The target is a DinB-like domain-containing protein from Chloroflexota, possibly a single domain of a longer chain. The site addressed here is built largely from helices and loops, with a small contribution from strands, and it mixes exposed aromatic side chains with acidic and basic ones. The binder is a nanobody of 126 residues. All structures and binding effects described here are computed rather than measured, and may be mistaken.

Target sequence: MSRIDFVTGAPEKYAHLVEALATVATRLRATVEGKRDAELRREPEGAWSAHHVLAHMAVFAQRNGVFIHQMGTMSDPERLPFDEEVETKTWMGKPAASLIDMIEEEIGRTVAFLSHTPDASWGRPGKIRGARRSLRQQVESHGNHMAEHIEQIRTVLATK

Starting nanobody: QVQLVESGGGLVQAGDSLRLSCAASGRGFRSYSMAWFRQAPGKEREFVAAISWNGRSTYYADSVRGRFTISKDNAKNTVNLRMNSLKSEDTAIYYCAAGLFFSDDGFYDPDGKTYWGQGTQVTVSS

Here is the predicted structure of the unmutated complex.
Amino acid sequence: MSRIDFVTGAPEKYAHLVEALATVATRLRATVEGKRDAELRREPEGAWSAHHVLAHMAVFAQRNGVFIHQMGTMSDPERLPFDEEVETKTWMGKPAASLIDMIEEEIGRTVAFLSHTPDASWGRPGKIRGARRSLRQQVESHGNHMAEHIEQIRTVLATK
Amino acid sequence: QVQLVESGGGLVQAGDSLRLSCAASGRGFRSYSMAWFRQAPGKEREFVAAISWNGRSTYYADSVRGRFTISKDNAKNTVNLRMNSLKSEDTAIYYCAAGLFFSDDGFYDPDGKTYWGQGTQVTVSS
Repeated sequence: MSRIDFVTGAPEKYAHLVEALATVATRLRATVEGKRDAELRREPEGAWSAHHVLAHMAVFAQRNGVFIHQMGTMSDPERLPFDEEVETKTWMGKPAASLIDMIEEEIGRTVAFLSHTPDASWGRPGKIRGARRSLRQQVESHGNHMAEHIEQIRTVLATK
Repeated sequence: QVQLVESGGGLVQAGDSLRLSCAASGRGFRSYSMAWFRQAPGKEREFVAAISWNGRSTYYADSVRGRFTISKDNAKNTVNLRMNSLKSEDTAIYYCAAGLFFSDDGFYDPDGKTYWGQGTQVTVSS
């Protein structure tokens, strides 16, 4: 058995995409450090609260994490449809710390999976309501989505 | 909750310019990225342009790059699409959309909440 390629984590070609996900939880914790729950729940005019954005991120960390795993292990999977607004409202009932813990756990699972995913698998297809995506495209979109929401949280918390 | 109202459509000649506007309101509208899509009769809705929630990033479909400009006016809570050098193939209903993320190829997650306006007709005659 050769473990060299798999022990070093994600293939070199896609390592930057895995790293973008791997840093999400650390960046989130730094962004909310020192903020009180009431401050996190405040909704500036016309904008979601930081807490609302965290709940939304938790939903997608779970749903995209499952789908990414399916794309790496199944033939052309289709992601199970869900109602994001309903799920986000459910998760908004949890404290911000719990939401960040869930995001860390779900993304940690995804990163662990991707770190052992061979280069050839990053072209594997899957579908979201008929729209075809490759594993590479889905992982890149997921990381970009998380990064945009971290910036949203930072902006909301800086707004008075 | 987010409401979007497009305006500015109409009948124009090929080569003309036209400006579409989309007024946004409702809870959370400033946290959304904004986009324009269009749909010609008998065709699927296609991506035209997007602008990020903070206005810093813009994206365009290849068919409109260099001719169309998307911009955001946060003071007026509007998103505009300036369309120059119009062609007959630009004839379509143009829809304003609001979503939490649009990728640079126009992908938006259909299970994520996306709000759509009712559309405004643009007709380009030769």

Residues are numbered sequentially along each chain, not by an antibody scheme. In the starting model, the nanobody's CDR1 lies along the target loop from Glu43 to Trp48, and Trp53 of CDR2 rests on the target helix bearing Glu148, Glu151, Gln152 and Thr155. CDR3 covers the rest of the site, including target His145, Arg133 and the loop from Arg79 to Phe82. Each design makes one change to the parent, meaning the best nanobody so far.

The first design, p.Tyr115Leu in CDR3, is predicted to diminish binding sharply. The parent's tyrosine only grazes target Glu85, yet with leucine the nanobody cannot be placed reliably on the target. So faint a contact does not explain the loss. The tyrosine may instead support the base of CDR3, and it is retained.

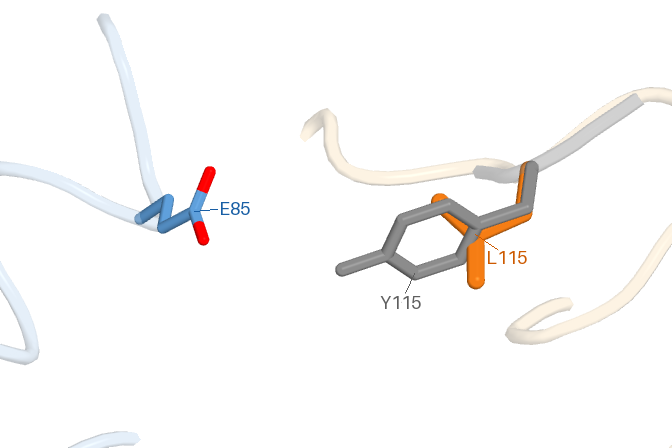
Close-up of p.Tyr115Leu near target Glu85, overlaid on the parent's pose, with the old side chain in gray, the new one in orange and target residues in blue. Here and below, any dashes link polar atoms that lie close in one sampled model; only those that persist from model to model count as bonds in the text.

With p.Ser31Leu in CDR1, the modelled interaction gets much weaker. The parent's serine sits against target Trp48 and hydrogen-bonds to its backbone, while the serine's own backbone bonds to target Gln152. Leucine is bulkier and has no hydroxyl, so it probably fits this snug polar spot poorly. No dependable binding mode emerges, and serine stays.

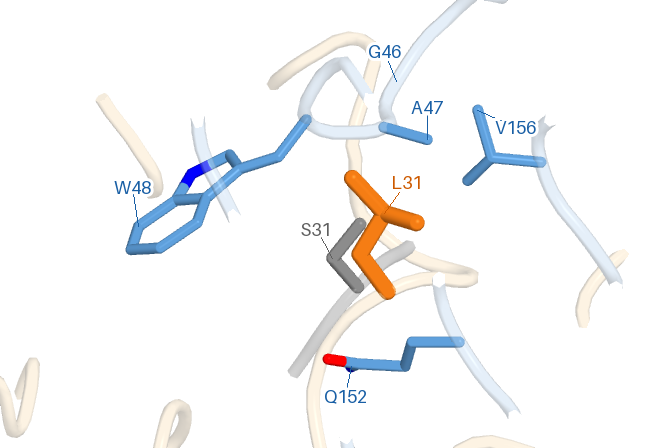
The p.Ser31Leu change overlaid on the parent's pose, with target Gly46, Ala47, Trp48, Gln152 and Val156.

The CDR3 change p.Asp109Gly is expected to hurt badly. Aspartate here leans on target Phe60 and forms a salt bridge with target Arg79. Glycine offers neither contact and makes the backbone more flexible, which together could explain why the variant finds no settled position. The parent is unchanged.

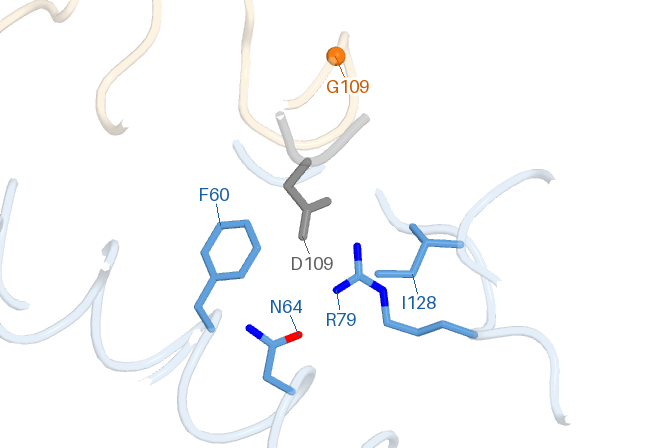
The p.Asp109Gly change overlaid on the parent's pose, among target Phe60, Asn64, Arg79 and Ile128.

Back in CDR1, p.Arg30Phe comes out far behind in the prediction and is dropped. The arginine lies against target Gly46, and the two are hydrogen-bonded backbone to backbone. Phenylalanine could in principle keep that bond, but its placement is uncertain. A rigid, nonpolar ring may suit the edge of this acidic target loop less well than a flexible, positive side chain.

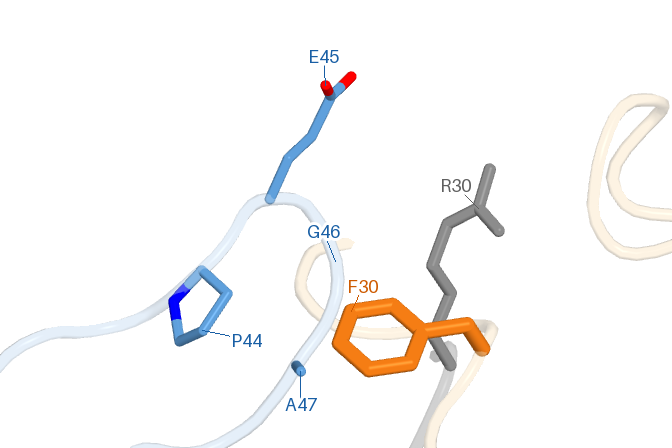
The p.Arg30Phe change overlaid on the parent's pose, beside target Pro44, Glu45, Gly46 and Ala47.

The design carrying p.Tyr32Gly is expected to be a much weaker binder. In the parent, this CDR1 tyrosine rests against target Trp48, one aromatic side chain meeting another. Glycine removes that surface and probably loosens the loop as well. The model no longer settles on a complex, and the tyrosine is kept.

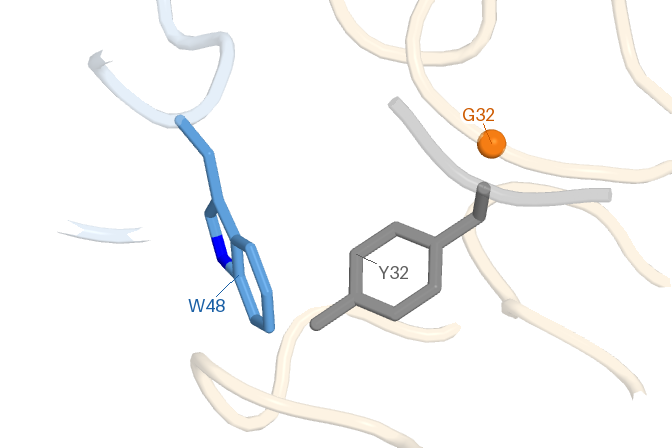
Close-up of p.Tyr32Gly with target Trp48.

For p.Asp111Pro in CDR3, the prediction is a steep fall in binding. The aspartate forms salt bridges with target Arg79 and Arg129, nestles against target Pro81 and Phe82, and hydrogen-bonds to the backbone of the target's Phe82 and Glu84. Proline lacks both the charge and a backbone NH, so it probably cannot sustain this network. It yields no trustworthy pose and is discarded.

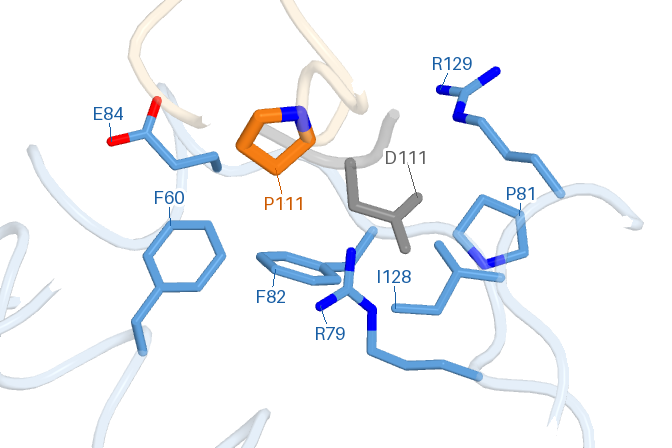
The p.Asp111Pro change among target Phe60, Arg79, Pro81, Phe82, Glu84, Ile128 and Arg129.

At the same position, p.Asp111Gln comes out behind in the prediction. The longer, neutral glutamine abandons the aspartate's partners, instead hydrogen-bonding to target Asn64 and touching target His145. The nanobody's Asp105 also loses its salt bridge with target Arg133, and its Asp109 leaves target Phe60. CDR3 appears to sit differently without this charge, and aspartate remains.

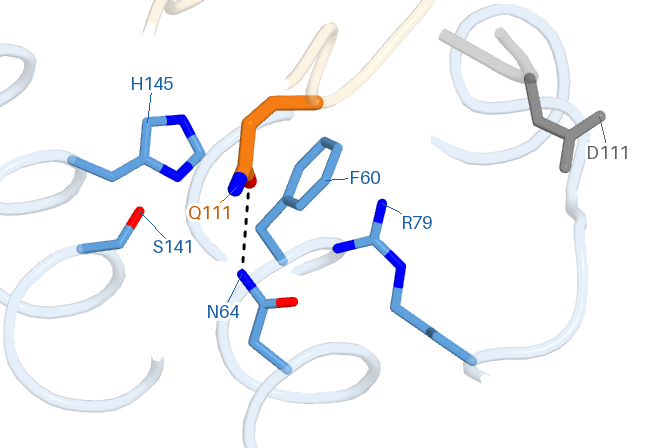
The p.Asp111Gln change with the parent overlaid on the new pose, showing target Phe60, Asn64, Arg79, Ser141 and His145.

Elsewhere in CDR3, p.Phe101Trp is predicted to boost binding. Phenylalanine lies against Asn144, His145 and Glu148 on a target helix, whereas tryptophan keeps His145 and reaches Ser141, a turn further along. The larger ring system probably covers this stretch of helix more effectively. This design becomes the parent.

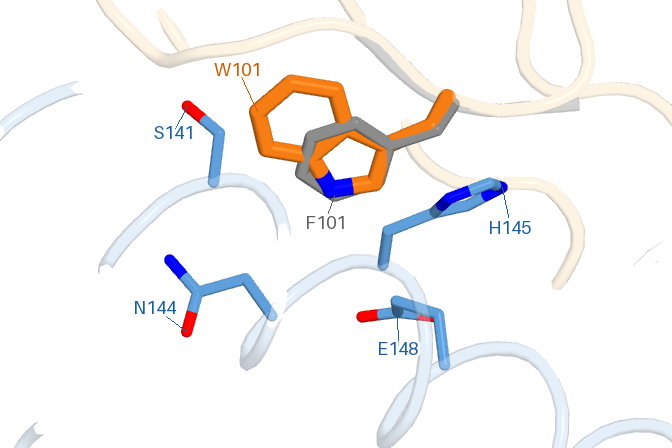
The p.Phe101Trp change against target Ser141, Asn144, His145 and Glu148.

When the new parent receives p.Trp101Tyr, the modelled interaction gets weaker. Tyrosine gives up target Ser141 and returns to the partners that phenylalanine had, target Asn144, His145 and Glu148. Both single-ring residues thus behave alike, suggesting that the size and shape of the indole matter more than an added polar group. Tryptophan is carried forward.

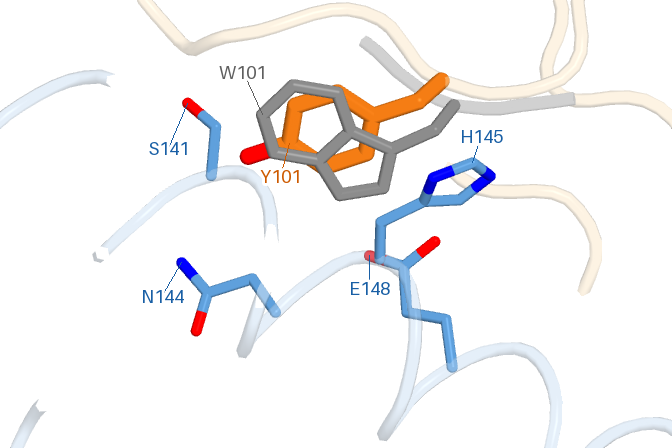
The p.Trp101Tyr change against target Ser141, Asn144, His145 and Glu148.

In CDR1, p.Gly28Thr is expected to hurt considerably. Glycine only brushes target Gly46, Ala47 and Trp48, while threonine presses against Trp48 and hydrogen-bonds to it. However, the nanobody's Phe29 loses its backbone bond to target Gly46, and its Tyr32 parts from target Trp48. A side chain here seems to displace its neighbours, costing more than it gains, so glycine stays.

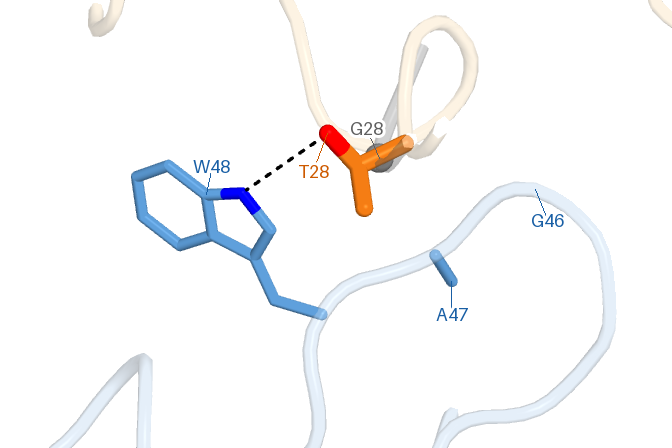
The p.Gly28Thr change beside target Gly46, Ala47 and Trp48.

The design with p.Tyr115Val is expected to be a far weaker binder than the parent. Like leucine, valine replaces a ring that scarcely meets target Glu85, and it leaves the nanobody without a reliable placement. The contacts again offer little explanation, although neither aliphatic residue can supply the tyrosine's flat surface or hydroxyl. The change is set aside.

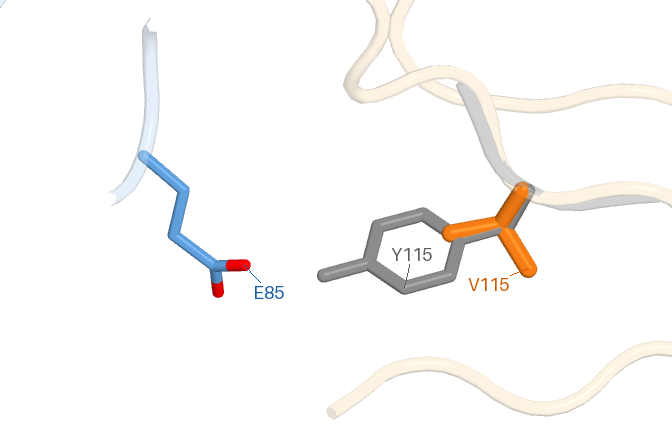
The p.Tyr115Val change overlaid on the parent's pose, near target Glu85.

The CDR1 change p.Ser31Tyr is predicted to diminish binding greatly. Tyrosine has a hydroxyl, but holds it much too far from the backbone to mimic the serine's bond to target Trp48. As with leucine, no convincing complex forms, which suggests that the space between target Trp48 and Gln152 admits only a small residue. Serine is again retained.

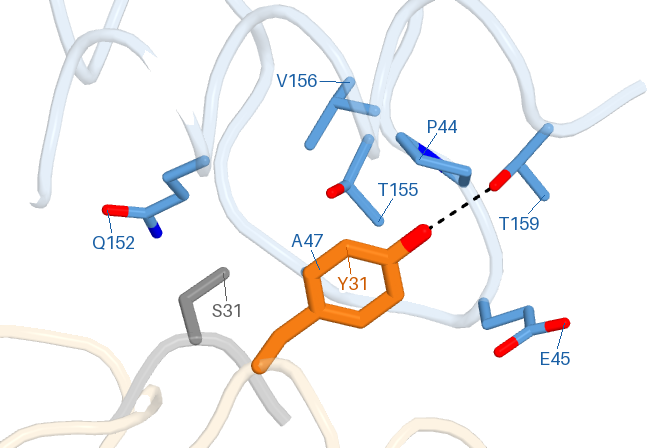
The p.Ser31Tyr change among target Pro44, Glu45, Ala47, Gln152, Thr155, Val156 and Thr159.

With p.Asp111Asn, the design comes out far behind in the prediction. Asparagine is nearly the same shape as aspartate, and it preserves the contacts with target Pro81 and Phe82, including the hydrogen bond to the Phe82 backbone. Gone are the salt bridges to target Arg79 and Arg129 and the backbone bond to target Glu84. This points to negative charge, which proline and glutamine also lack, as the key property. The parent keeps its aspartate.

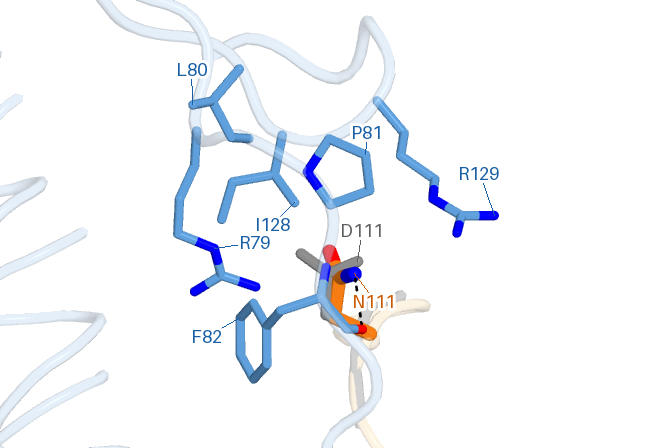
The p.Asp111Asn change with target Arg79, Leu80, Pro81, Phe82, Ile128 and Arg129.

On introducing p.Tyr115Lys, the modelled interaction becomes much weaker. Lysine could in principle pair with target Glu85, which the tyrosine touches only lightly, but the model finds no well-defined complex. Since charged and aliphatic replacements fare alike, the aromatic ring may be needed to hold CDR3 in shape. Tyrosine stays in place.

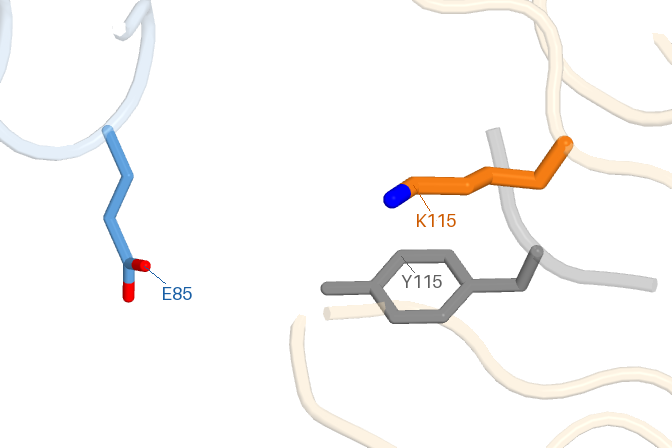
Close-up of p.Tyr115Lys with target Glu85.

The CDR3 change p.Ser103Asp is expected to help. Serine makes no lasting contact with the target, whereas aspartate forms a salt bridge with target Arg133 and both touches and hydrogen-bonds to target Ser141. A short acidic side chain appears well matched to this pairing of a positive charge and a hydroxyl. The design, which also carries Trp101, becomes the parent.

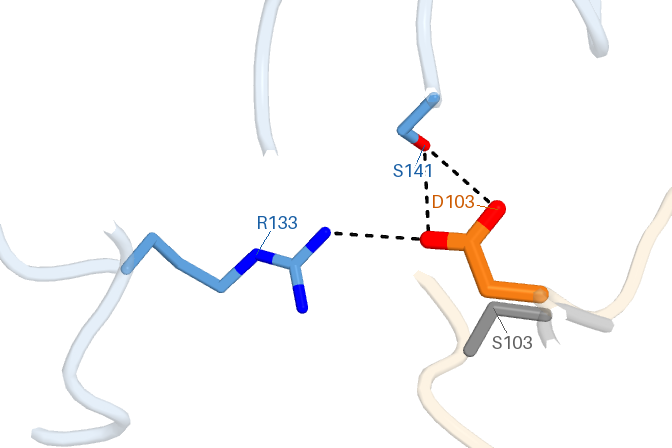
The p.Ser103Asp change with target Arg133 and Ser141.

At the start of CDR3, p.Gly99Ile is predicted to boost binding. Neither glycine nor isoleucine makes steady contact with the target, so the effect is probably indirect. Relative to the parent, the nanobody gains contacts from Trp101 to target Ser141, from Phe107 to target Ile128 and from Lys113 to target Glu85. The branched side chain may brace the loop in a shape that fits the site. This design is the new parent.

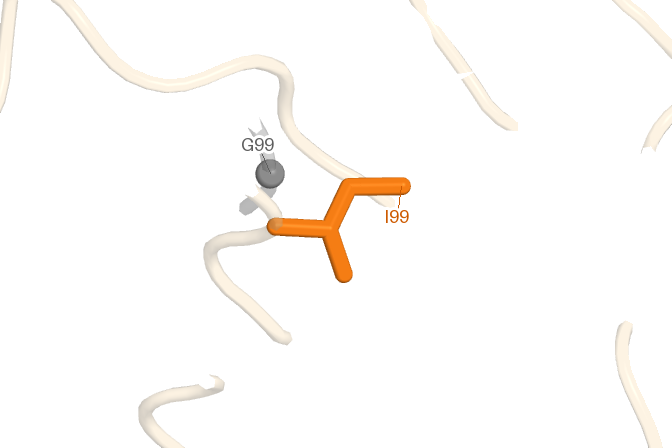
Close-up of p.Gly99Ile, with no target residue near enough to be drawn.

The design with p.Gly28Met is expected to be a weaker binder. Where glycine skims the target loop, methionine lies against target Glu43, Ala47 and Trp48, but the nanobody's Arg30 loses its contact with target Ala47. As with threonine, new contacts at this position seem to come at a neighbour's expense. The change is not kept.

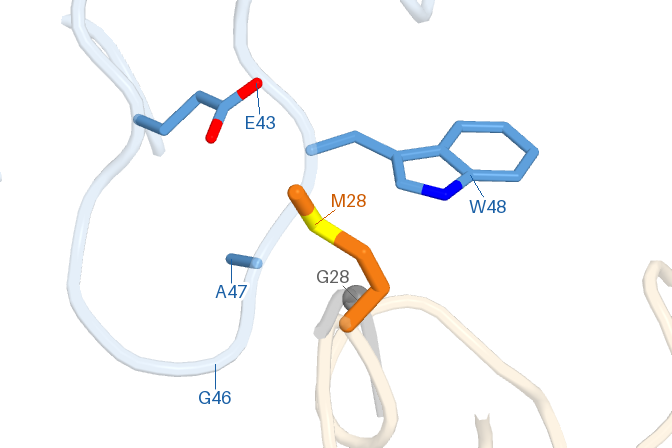
The p.Gly28Met change beside target Glu43, Gly46, Ala47 and Trp48.

The best design overall therefore combines p.Gly99Ile, p.Phe101Trp and p.Ser103Asp, all in CDR3. It is predicted to bind far more strongly than the starting nanobody, and its interface is modelled with confidence. In that model, the nanobody's Trp101 spans target Ser141, Asn144 and His145. Its Asp103 pairs with target Arg133, while Asp105, that arginine's original partner, hydrogen-bonds to target Gln137. Its Tyr115 now forms a hydrogen bond with target Glu85.

Final nanobody: QVQLVESGGGLVQAGDSLRLSCAASGRGFRSYSMAWFRQAPGKEREFVAAISWNGRSTYYADSVRGRFTISKDNAKNTVNLRMNSLKSEDTAIYYCAAILWFDDDGFYDPDGKTYWGQGTQVTVSS

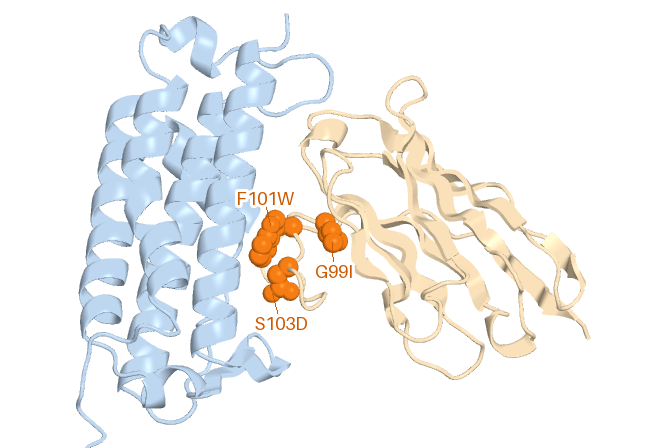
The whole final complex, with the target in pale blue, the nanobody in pale orange and the side chains that differ from the start as orange spheres.

Against this target, the predictions favor a CDR3 that meets the arginines with aspartates: Asp111 for target Arg79 and Arg129, Asp109 for target Arg79, and Asp103 for target Arg133. They also favor tryptophan over a single ring at position 101, against the helix bearing target His145. Isoleucine at 99 and tyrosine at 115 are preferred, possibly because they support the loop. In CDR1, the favored residues are Gly28, Arg30, a small polar Ser31 and an aromatic Tyr32, fitted closely around target Gly46 to Trp48. The nanobody's Arg27, Phe29, Trp53, Leu100, Phe107 and Pro110 also contribute to the modelled interface, although no design tests them. The predictions argue against adding bulk at nanobody positions 28 and 31, replacing Arg30 with phenylalanine, removing the rings at 32 and 115, stripping the side chain from 109, or neutralising 111, even with a residue as similar as asparagine.